The target is an abasic site processing protein from Pseudomonadota, possibly a single domain of it: MCGRYTSTKPVEVYAELFKASAGNLFVEPRYNIAPTYDVLACRAMPAGRELTLLHWGLIPAWAEDKKIGYRTINARAETVAVKPAYRTAFRHRRCLIAADGFYEWRPGKPRKQPYYIRLKEGKPFAFAGLWERWEPEGVEPVDSCTIIVTTANGLVSQIHERMPVILSPKDYDLWLDPDMHEPEKVTPLLKPYPENEMEAYPVSLGVNSPMNEGEKLIKRL

The starting design is a 67-residue minibinder: MSELEKEGRELFKEAGLSEEVFQKRWKEMIEIFFGDDDDIDEDDSYDLIYTFLSIYVYNYKKRRRNR

This is the structural model for those sequences.
Amino acid sequence: MCGRYTSTKPVEVYAELFKASAGNLFVEPRYNIAPTYDVLACRAMPAGRELTLLHWGLIPAWAEDKKIGYRTINARAETVAVKPAYRTAFRHRRCLIAADGFYEWRPGKPRKQPYYIRLKEGKPFAFAGLWERWEPEGVEPVDSCTIIVTTANGLVSQIHERMPVILSPKDYDLWLDPDMHEPEKVTPLLKPYPENEMEAYPVSLGVNSPMNEGEKLIKRL
Amino acid sequence: MSELEKEGRELFKEAGLSEEVFQKRWKEMIEIFFGDDDDIDEDDSYDLIYTFLSIYVYNYKKRRRNR
């Protein structure tokens, strides 16, 4: 499960990276983003690309209640185009989820060891995401997202068997294209990021509790 | 499963939450993750359940601080 990550750069950095409008949006640096949080994402809207907050845990438009969002933290790249929870969003509602690193837990004794994984030099990046608007009659609408995951590259596989899909900036225009509805045109983007551009290191157990926050969580052990 | 339930129960107990509150939340998690559908393709149900039990405890503690 890719279920913890960081987004520590100012909103303006992500706005520039994604070529998106931030408006007056402010988000503090976050070092321990967990499922159900509102997360910074970029989506294509009629007026252009916008940065916004989306609930992490995708709620399909057809869902009877929000609880399905507990199961939709990640969408598997291998089946995302066909699973009922994701297939319409994969065609029509792709997004970029703002990040600059993520955690995975290496199995081991006496307990799992968390590792922080990022691009070299701590560069900001985007996860490949999907978004959805859930608005049943008489209920407050919810905009939500999921992170697409794929097989781990050679670096991440030493820690965990899956990794989030990280997109290169050269692919943002295709991924966000509101008129691109053909799954076969975007599926090739759902590949592991090159391991030689990434680094990983062990961090303290402090990240295990969602109550903990701060720069200390990404300090190298 | 029984190790996950044991760990979740301990987490709630340490936060001062009753066994009744834990059992209600536990049953809800089981229904959500082990309900009968294949609309979703997830492999990490146990890790997700523990994560959500932890978030419940975190939110409970946060509300008590804010009284």
């Amino acid at each position: 499960m890719c279920g913890r990550y960081t987004s520590t750069k100012p909103v303006e950095v992500y706005a520039e990276l994604f070529k998106a409008s931030a408006g007056n949006l402010f988000v503090e640096p976050r070092y321990n983003i967990a499922p159900t949080y509102d997360v910074l994402a970029c989506r294509a809207m009629p007026a252009g690309r916008e940065l916004t907050l989306l609930h992490w845990g995708l709620i399909p438009a057809w869902a009877e209640d929000k609880k399905i969002g507990y199961r939709t933290i990640n969408a598997r790249a291998e089946t995302v185009a066909v699973k009922p929870a994701y297939r319409t969003a994969f065609r029509h509602r792709r997004c970029l989820i703002a990040a600059d690193g993520f955690y995975e837990w290496r199995p081991g004794k006496p307990r799992k060891q968390p590792y922080y994984i990022r691009l070299k030099e701590g560069k900001p990046f985007a996860f490949a995401g999907l978004w959805e608007r859930w608005e049943p009659e008489g209920v407050e609408p919810v905009d939500s997202c999921t992170i697409i995951v794929t097989t781990a590259n050679g670096l991440v596989s030493q820690i965990h068997e899956r990794m989030p899909v990280i997109l290169s900036p050269k692919d943002y225009d295709l991924w966000l294209d509101p008129d691109m509805h053909e799954p076969e045109k975007v599926t090739p983007l759902l590949k592991p990021y090159p391991e030689n551009e990434m680094e990983a290191y062990p961090v303290s157990l402090g990240v295990n509790s969602p109550m903990n926050e701060g720069e200390k969580l990404i300090k190298r052990l | 499963m029984s190790e996950l339930e044991k760990e979740g129960r301990e987490l709630f107990k340490e936060a001062g939450l009753s066994e009744e509150v834990f059992q209600k939340r536990w049953k809800e998690m089981i229904e959500i993750f082990f309900g009968d559908d294949d609309d979703i393709d997830e492999d990490d149900s146990y890790d997700l359940i523990y994560t959500f039990l932890s978030i419940y405890v975190y939110n409970y503690k946060k509300r008590r601080r804010n009284r």

The binder's helix 2 lies against the target's helical Lys67, Tyr70 and Arg71, and the following acidic loop reaches toward the target's Arg76 and Lys83. Helix 3 runs past the target's Met1, Ile73, Pro35 and Lys112 to Pro210 and Met211. All structures and binding effects here come from computer models, not measurements. Each step mutates the binder and is compared with the best design so far, the template.

Under the p.Phe52Tyr variant, interaction with the target is predicted to be favored. Phe52, in helix 3, packs against the target's Pro35, Thr36, Tyr70 and Ile73. Tyrosine keeps all but Ile73 and adds a hydrogen bond to the Tyr70 backbone. The hydroxyl probably anchors a ring that already fits, outweighing the polar contacts lost by binder loop residues 37 to 39. This becomes the template.

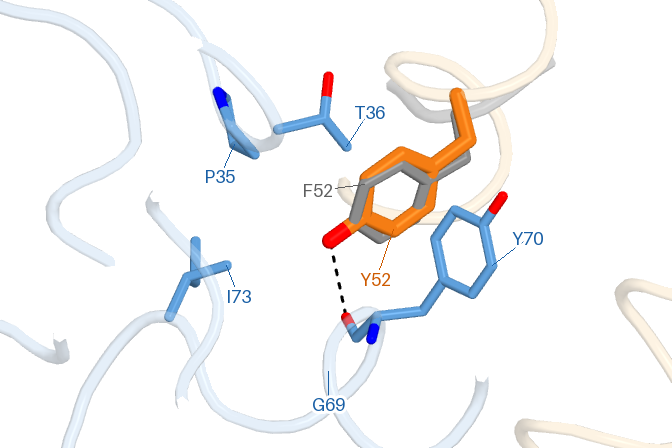
Close-up of p.Phe52Tyr by the target's Pro35, Thr36 and Tyr70, with the old side chain gray, the new one orange and target residues blue. Each close-up shows one of several predicted models, with close polar atoms joined by dashes; only those that persist from model to model count as bonds in the text.

For p.Phe33Met+p.Ile40Val, predicted binding is higher. In helix 2, Met33 covers the target's Tyr70 and Arg71 as phenylalanine did. In the loop, the smaller Val40 stays on the target's Arg71 and trades Thr72 for Ile68, while the binder's Asp39 regains a backbone hydrogen bond to the target's Ala85. Neither mutation can be credited separately, and both are kept.

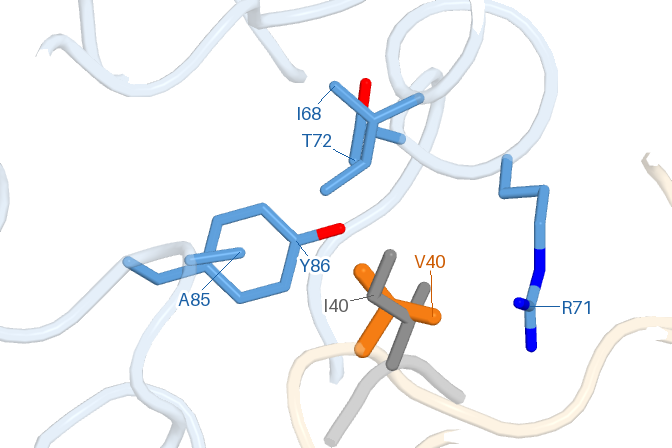
p.Ile40Val near the target's Ile68, Arg71 and Thr72.

The combination p.Asp38Leu+p.Asp41Asn+p.Leu48Glu is highly unfavorable in the model, which cannot place the binder with confidence. In the template, Asp38 only grazes the target, Asp41 hydrogen-bonds to the target's Thr79 and Arg76 backbone, and Leu48 in helix 3 packs against the target's Met1 and Ile73. Putting a charge on that hydrophobic patch is a plausible culprit, but the loop changes could also contribute. The template stands.

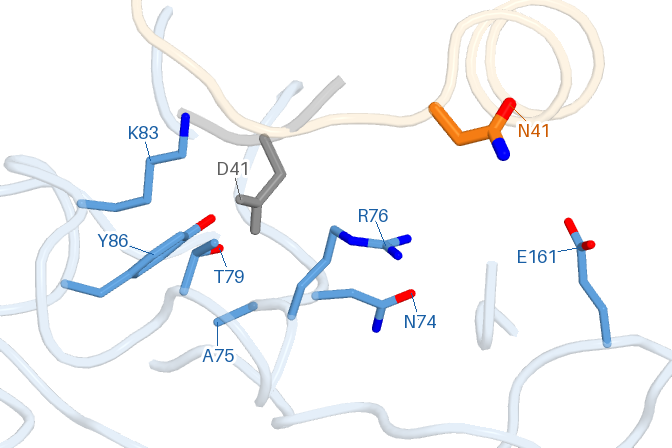
p.Asp41Asn, laid onto the earlier design's pose, near the target's Arg76, Thr79 and Lys83.

With p.Asp41Val, the modeled interaction is disfavored. Valine's side chain cannot replace the aspartate's hydrogen bonding, and it finds no lasting contact. The binder's neighboring Asp39 also lets go of the target's Trp62 and Ala85, and Val40 leaves the target's Arg71. This suggests Asp41 helps hold the loop in place, and it stays.

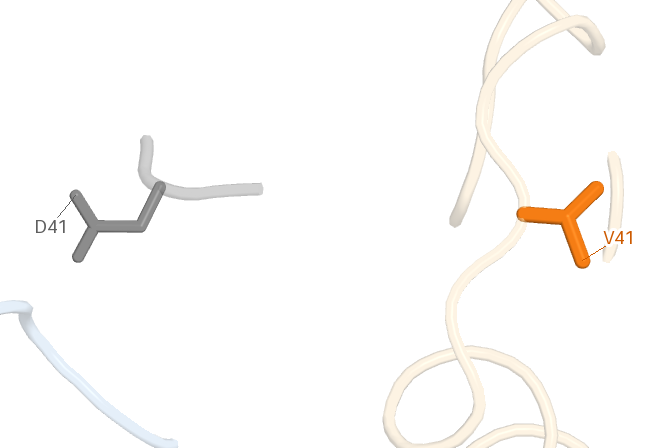
p.Asp41Val, with the old binder laid onto the new pose and no target residue close enough to draw.

For p.Tyr58Met, computed binding goes up. Tyr58, late in helix 3, touches only the target's Met211, whereas methionine reaches Tyr37 as well. A flexible hydrophobic chain probably settles between them more easily than a rigid ring. Met58 joins the template.

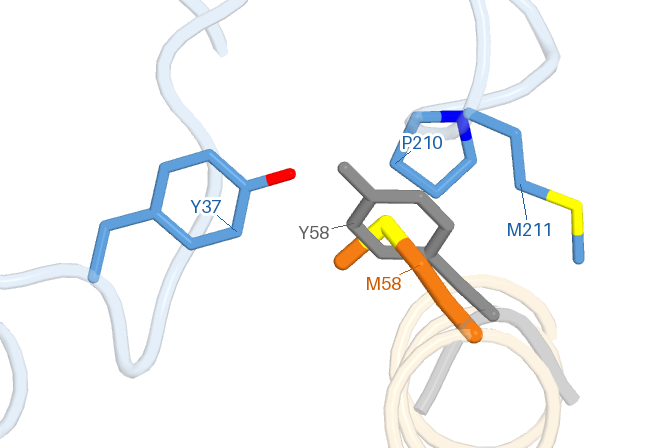
p.Tyr58Met among the target's Tyr37, Pro210 and Met211.

The pair p.Asp41Arg+p.Ile55Val is predicted to be unfavorable. Arg41 loses the hydrogen bonds to the target's Arg76 and Thr79, and a positive charge is likely a poor match so near Arg76 and Lys83. In helix 3, Ile55 spans the target's Tyr37 and Pro210, but the shorter valine reaches only Pro210. Either loss could matter, and neither mutation is kept.

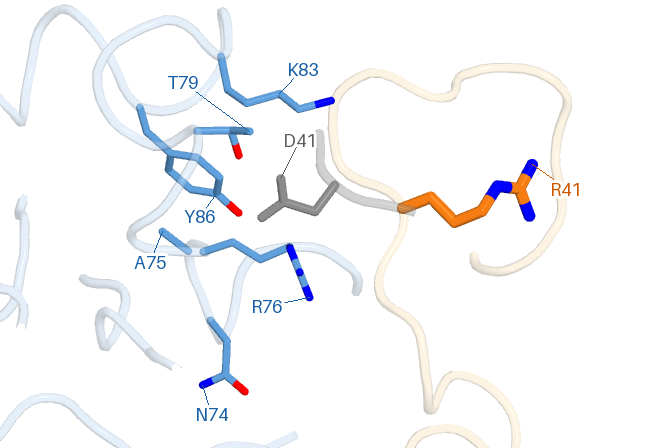
p.Asp41Arg near the target's Arg76, Thr79 and Lys83.

Under p.Lys61Leu, the predicted interaction is essentially unaffected. Lys61, toward the end of helix 3, just brushes the target's Met211. Leucine might suit a methionine neighbor, but here it makes no consistent contact, so the template is unchanged.

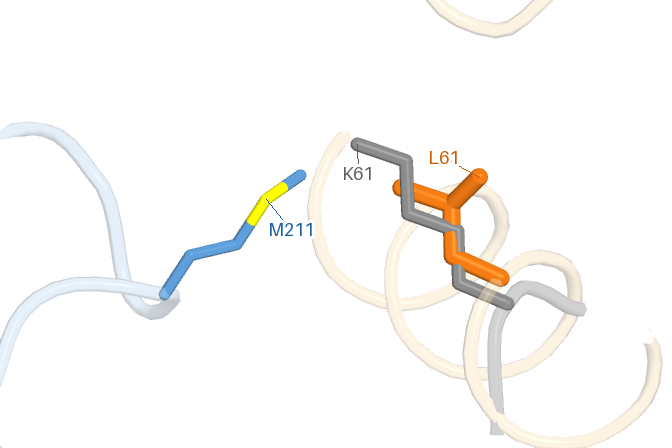
p.Lys61Leu beside the target's Met211.

For p.Asp38Ser, binding is expected to be higher. Asp38 skims the target's Lys83 and Pro84, and serine only skims Arg71, so direct contact explains little. However, the binder's Asp37 recovers its salt bridge to the target's Arg71, although Ile32 and Asp39 lose some packing. Removing a charge from this acidic stretch may let the loop settle differently. Ser38 is carried forward.

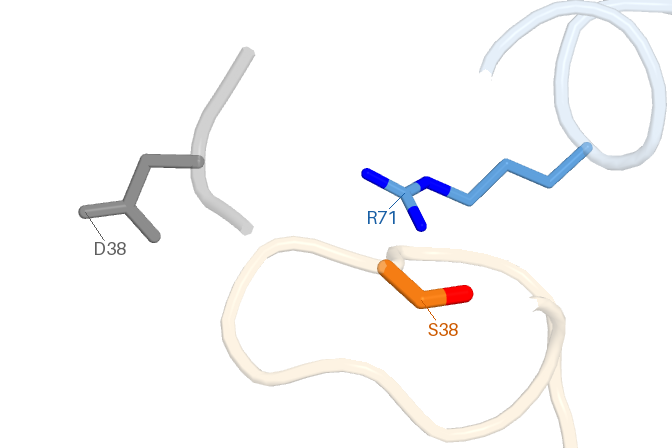
p.Asp38Ser near the target's Arg71, with the old binder laid onto the new pose.

The helix 3 combination p.Tyr52Ile+p.Ser54Leu+p.Met58Leu comes out unfavorable in the prediction. Ile52 still touches the target's Tyr70 but gives up Pro35, Thr36 and the backbone hydrogen bond. Leu54 sits on the target's Pro210 as serine did. Leu58 keeps the target's Met211 and swaps Tyr37 for Pro210, and the binder's Ile55 loses Tyr37 too. I would suspect position 52 most, though this step cannot separate the mutations. None is kept.

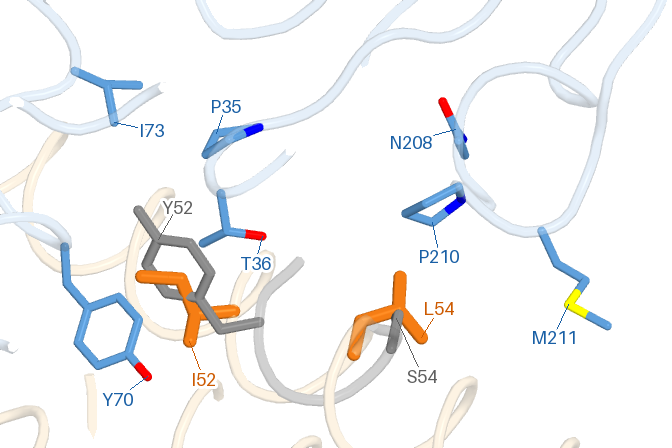
p.Tyr52Ile+p.Ser54Leu with the target's Pro35, Thr36, Tyr70 and Pro210.

With p.Val57Phe, interaction is predicted to be disfavored. Both side chains pack on the target's Met211 from helix 3, so the extra bulk finds no new partner. Farther away, the binder's Arg25 loses its hydrogen bond to the target's Tyr70, but the contacts give no clear cause. Val57 stays.

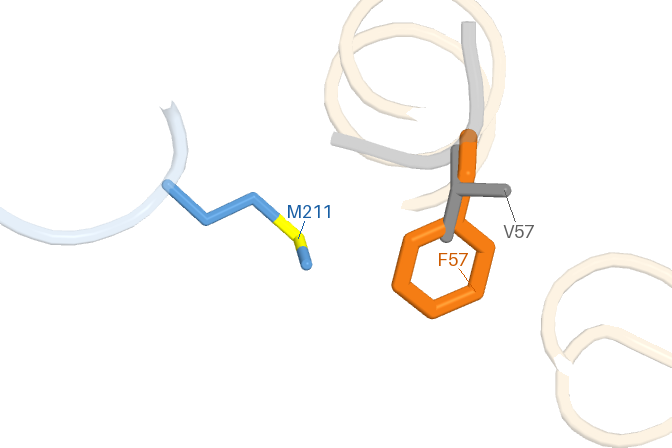
p.Val57Phe against the target's Met211.

For p.Leu48Tyr, modeled binding is much lower. Tyrosine touches the target's Met1 and Ile73 just as leucine does. Elsewhere, the binder's Asp44 gains a hydrogen bond to that Met1 backbone, but Arg25, Met33 and Val57 lose contacts with the target's Tyr70, Arg71 and Met211, respectively. Losses on both helices suggest that the larger, more polar side chain upsets how the whole binder sits. Leu48 is retained.

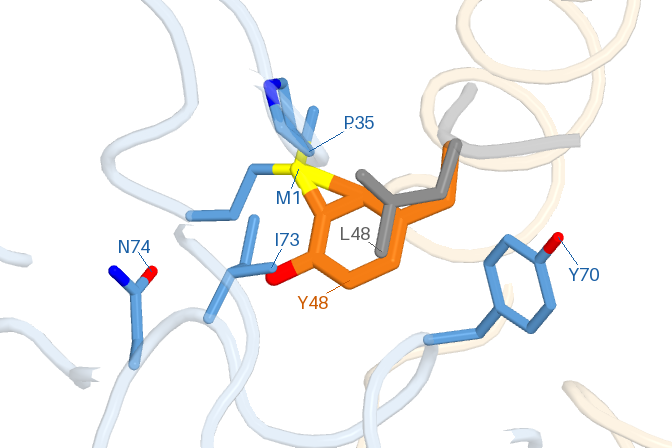
p.Leu48Tyr near the target's Met1, Pro35 and Ile73.

The combination p.Met29Tyr+p.Gly35Ala+p.Lys61Leu is computed to be favorable. In helix 2, Tyr29 takes over methionine's packing on the target's Tyr70, possibly with the benefit of ring against ring. Ala35 lightly touches the target's Arg71, where the loop glycine had no regular contact, and Leu61 now packs on the target's Met211. The binder's Arg25 again loses its hydrogen bond, so that bond seems dispensable. Leu61 alone was neutral on an earlier template, which hints at the other mutations without settling the credit. All three enter the template.

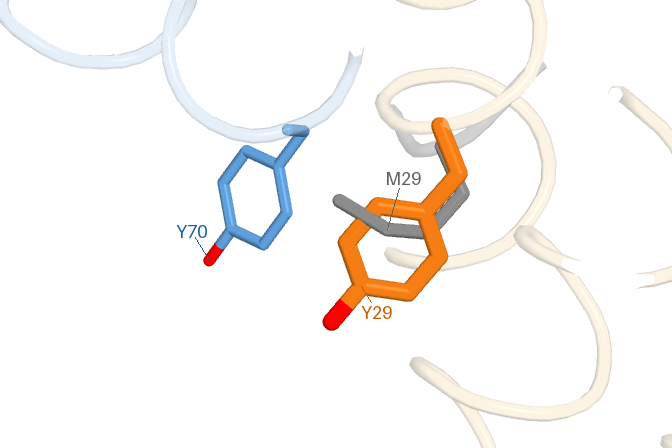
p.Met29Tyr against the target's Tyr70.

Under p.Met33Arg+p.Asp37Glu+p.Asp47Arg, the predicted interaction is disfavored. Arg33 hydrogen-bonds to the backbone of the target's Arg71 but gives up methionine's packing on Tyr70. Glu37 moves the loop's salt bridge from the target's Arg71 to Lys83. In helix 3, Arg47 replaces a salt bridge to the target's Lys112 with packing on Trp105. Adding positive charge near these basic residues may cost more than the new contacts return. The template stands.

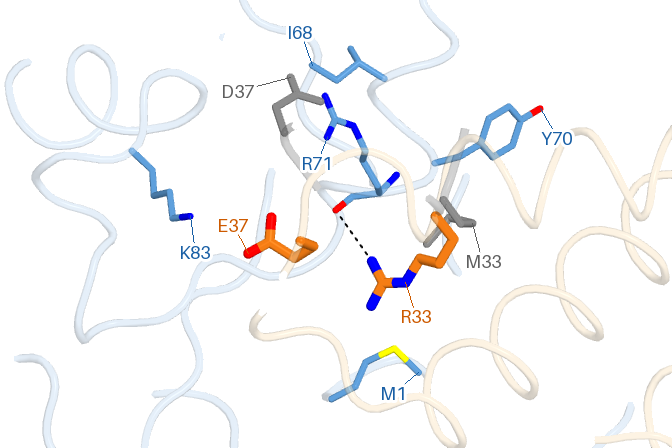
p.Met33Arg+p.Asp37Glu around the target's Tyr70, Arg71 and Lys83.

For p.Ile32Thr, computed binding holds about steady. Threonine loses isoleucine's packing on the target's Lys67 but keeps Tyr70 and the hydrogen bond to Arg71. That bond comes from the binder's backbone, which may explain why this helix 2 position accepts a smaller, polar side chain. The template keeps Ile32.

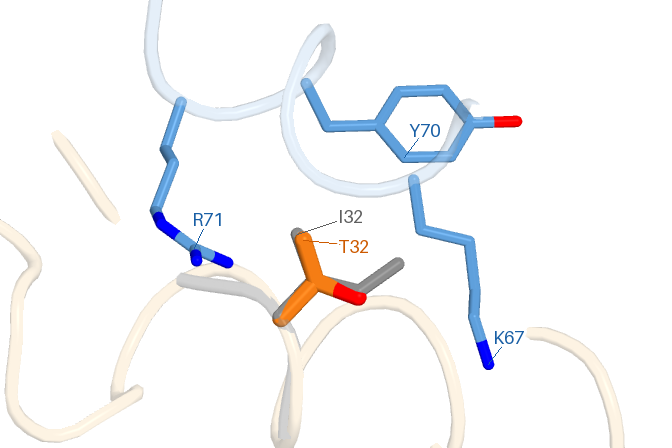
p.Ile32Thr by the target's Lys67, Tyr70 and Arg71.

The mutation p.Tyr52Glu is predicted to be highly unfavorable. Glutamate still touches the target's Tyr70 but loses Pro35, Thr36 and the backbone hydrogen bond. A carboxylate can neither fill the ring's space nor donate a hydrogen bond, and is probably costly to bury here. Tyr52 stays.

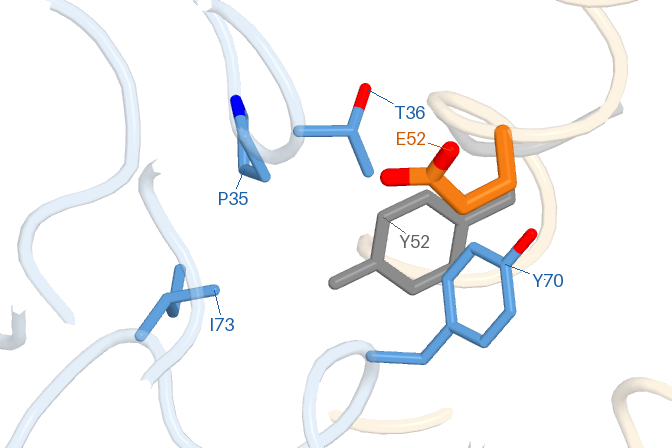
p.Tyr52Glu among the target's Pro35, Thr36, Tyr70 and Ile73.

The best design overall carries p.Met29Tyr+p.Phe33Met+p.Gly35Ala+p.Asp38Ser+p.Ile40Val+p.Phe52Tyr+p.Tyr58Met+p.Lys61Leu. It has a confidently modeled interface and is predicted to bind far better than the starting design: MSELEKEGRELFKEAGLSEEVFQKRWKEYIEIMFADDSDVDEDDSYDLIYTYLSIYVMNYLKRRRNR

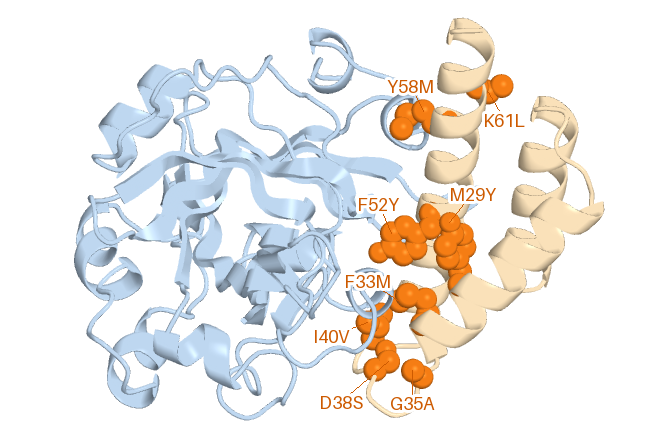
The whole final complex, with the target pale blue, the binder pale orange and side chains that differ from the start as orange spheres.

Against this target, the predictions favor tyrosine at binder position 52, to cover the target's Pro35, Thr36 and Tyr70 and bond to the Tyr70 backbone, and leucine at 48 for the target's Met1 and Ile73. The target's Tyr70 and Arg71 suit uncharged packing from the binder's Tyr29, Ile32, Met33 and Val40, with threonine tolerated at 32. Its Tyr37, Pro210 and Met211 patch suits medium-sized, nonaromatic hydrophobic side chains such as the binder's Ile55, Val57 and Met58.

Around that core, the favored design pairs its Glu28, Asp37 and Asp47 with the target's Lys67, Arg71 and Lys112, while serine does better than aspartate at 38. Asp41 looks worth keeping, since every variant replacing it fares worse, although it makes no steady contact in the final model. The predictions argue most directly against a negative charge at 52, large aromatic side chains at 48, 57 and 58, and valine at 41. They also discourage glutamate at 48 and arginine at 33, 41 or 47, though those appear only alongside other mutations.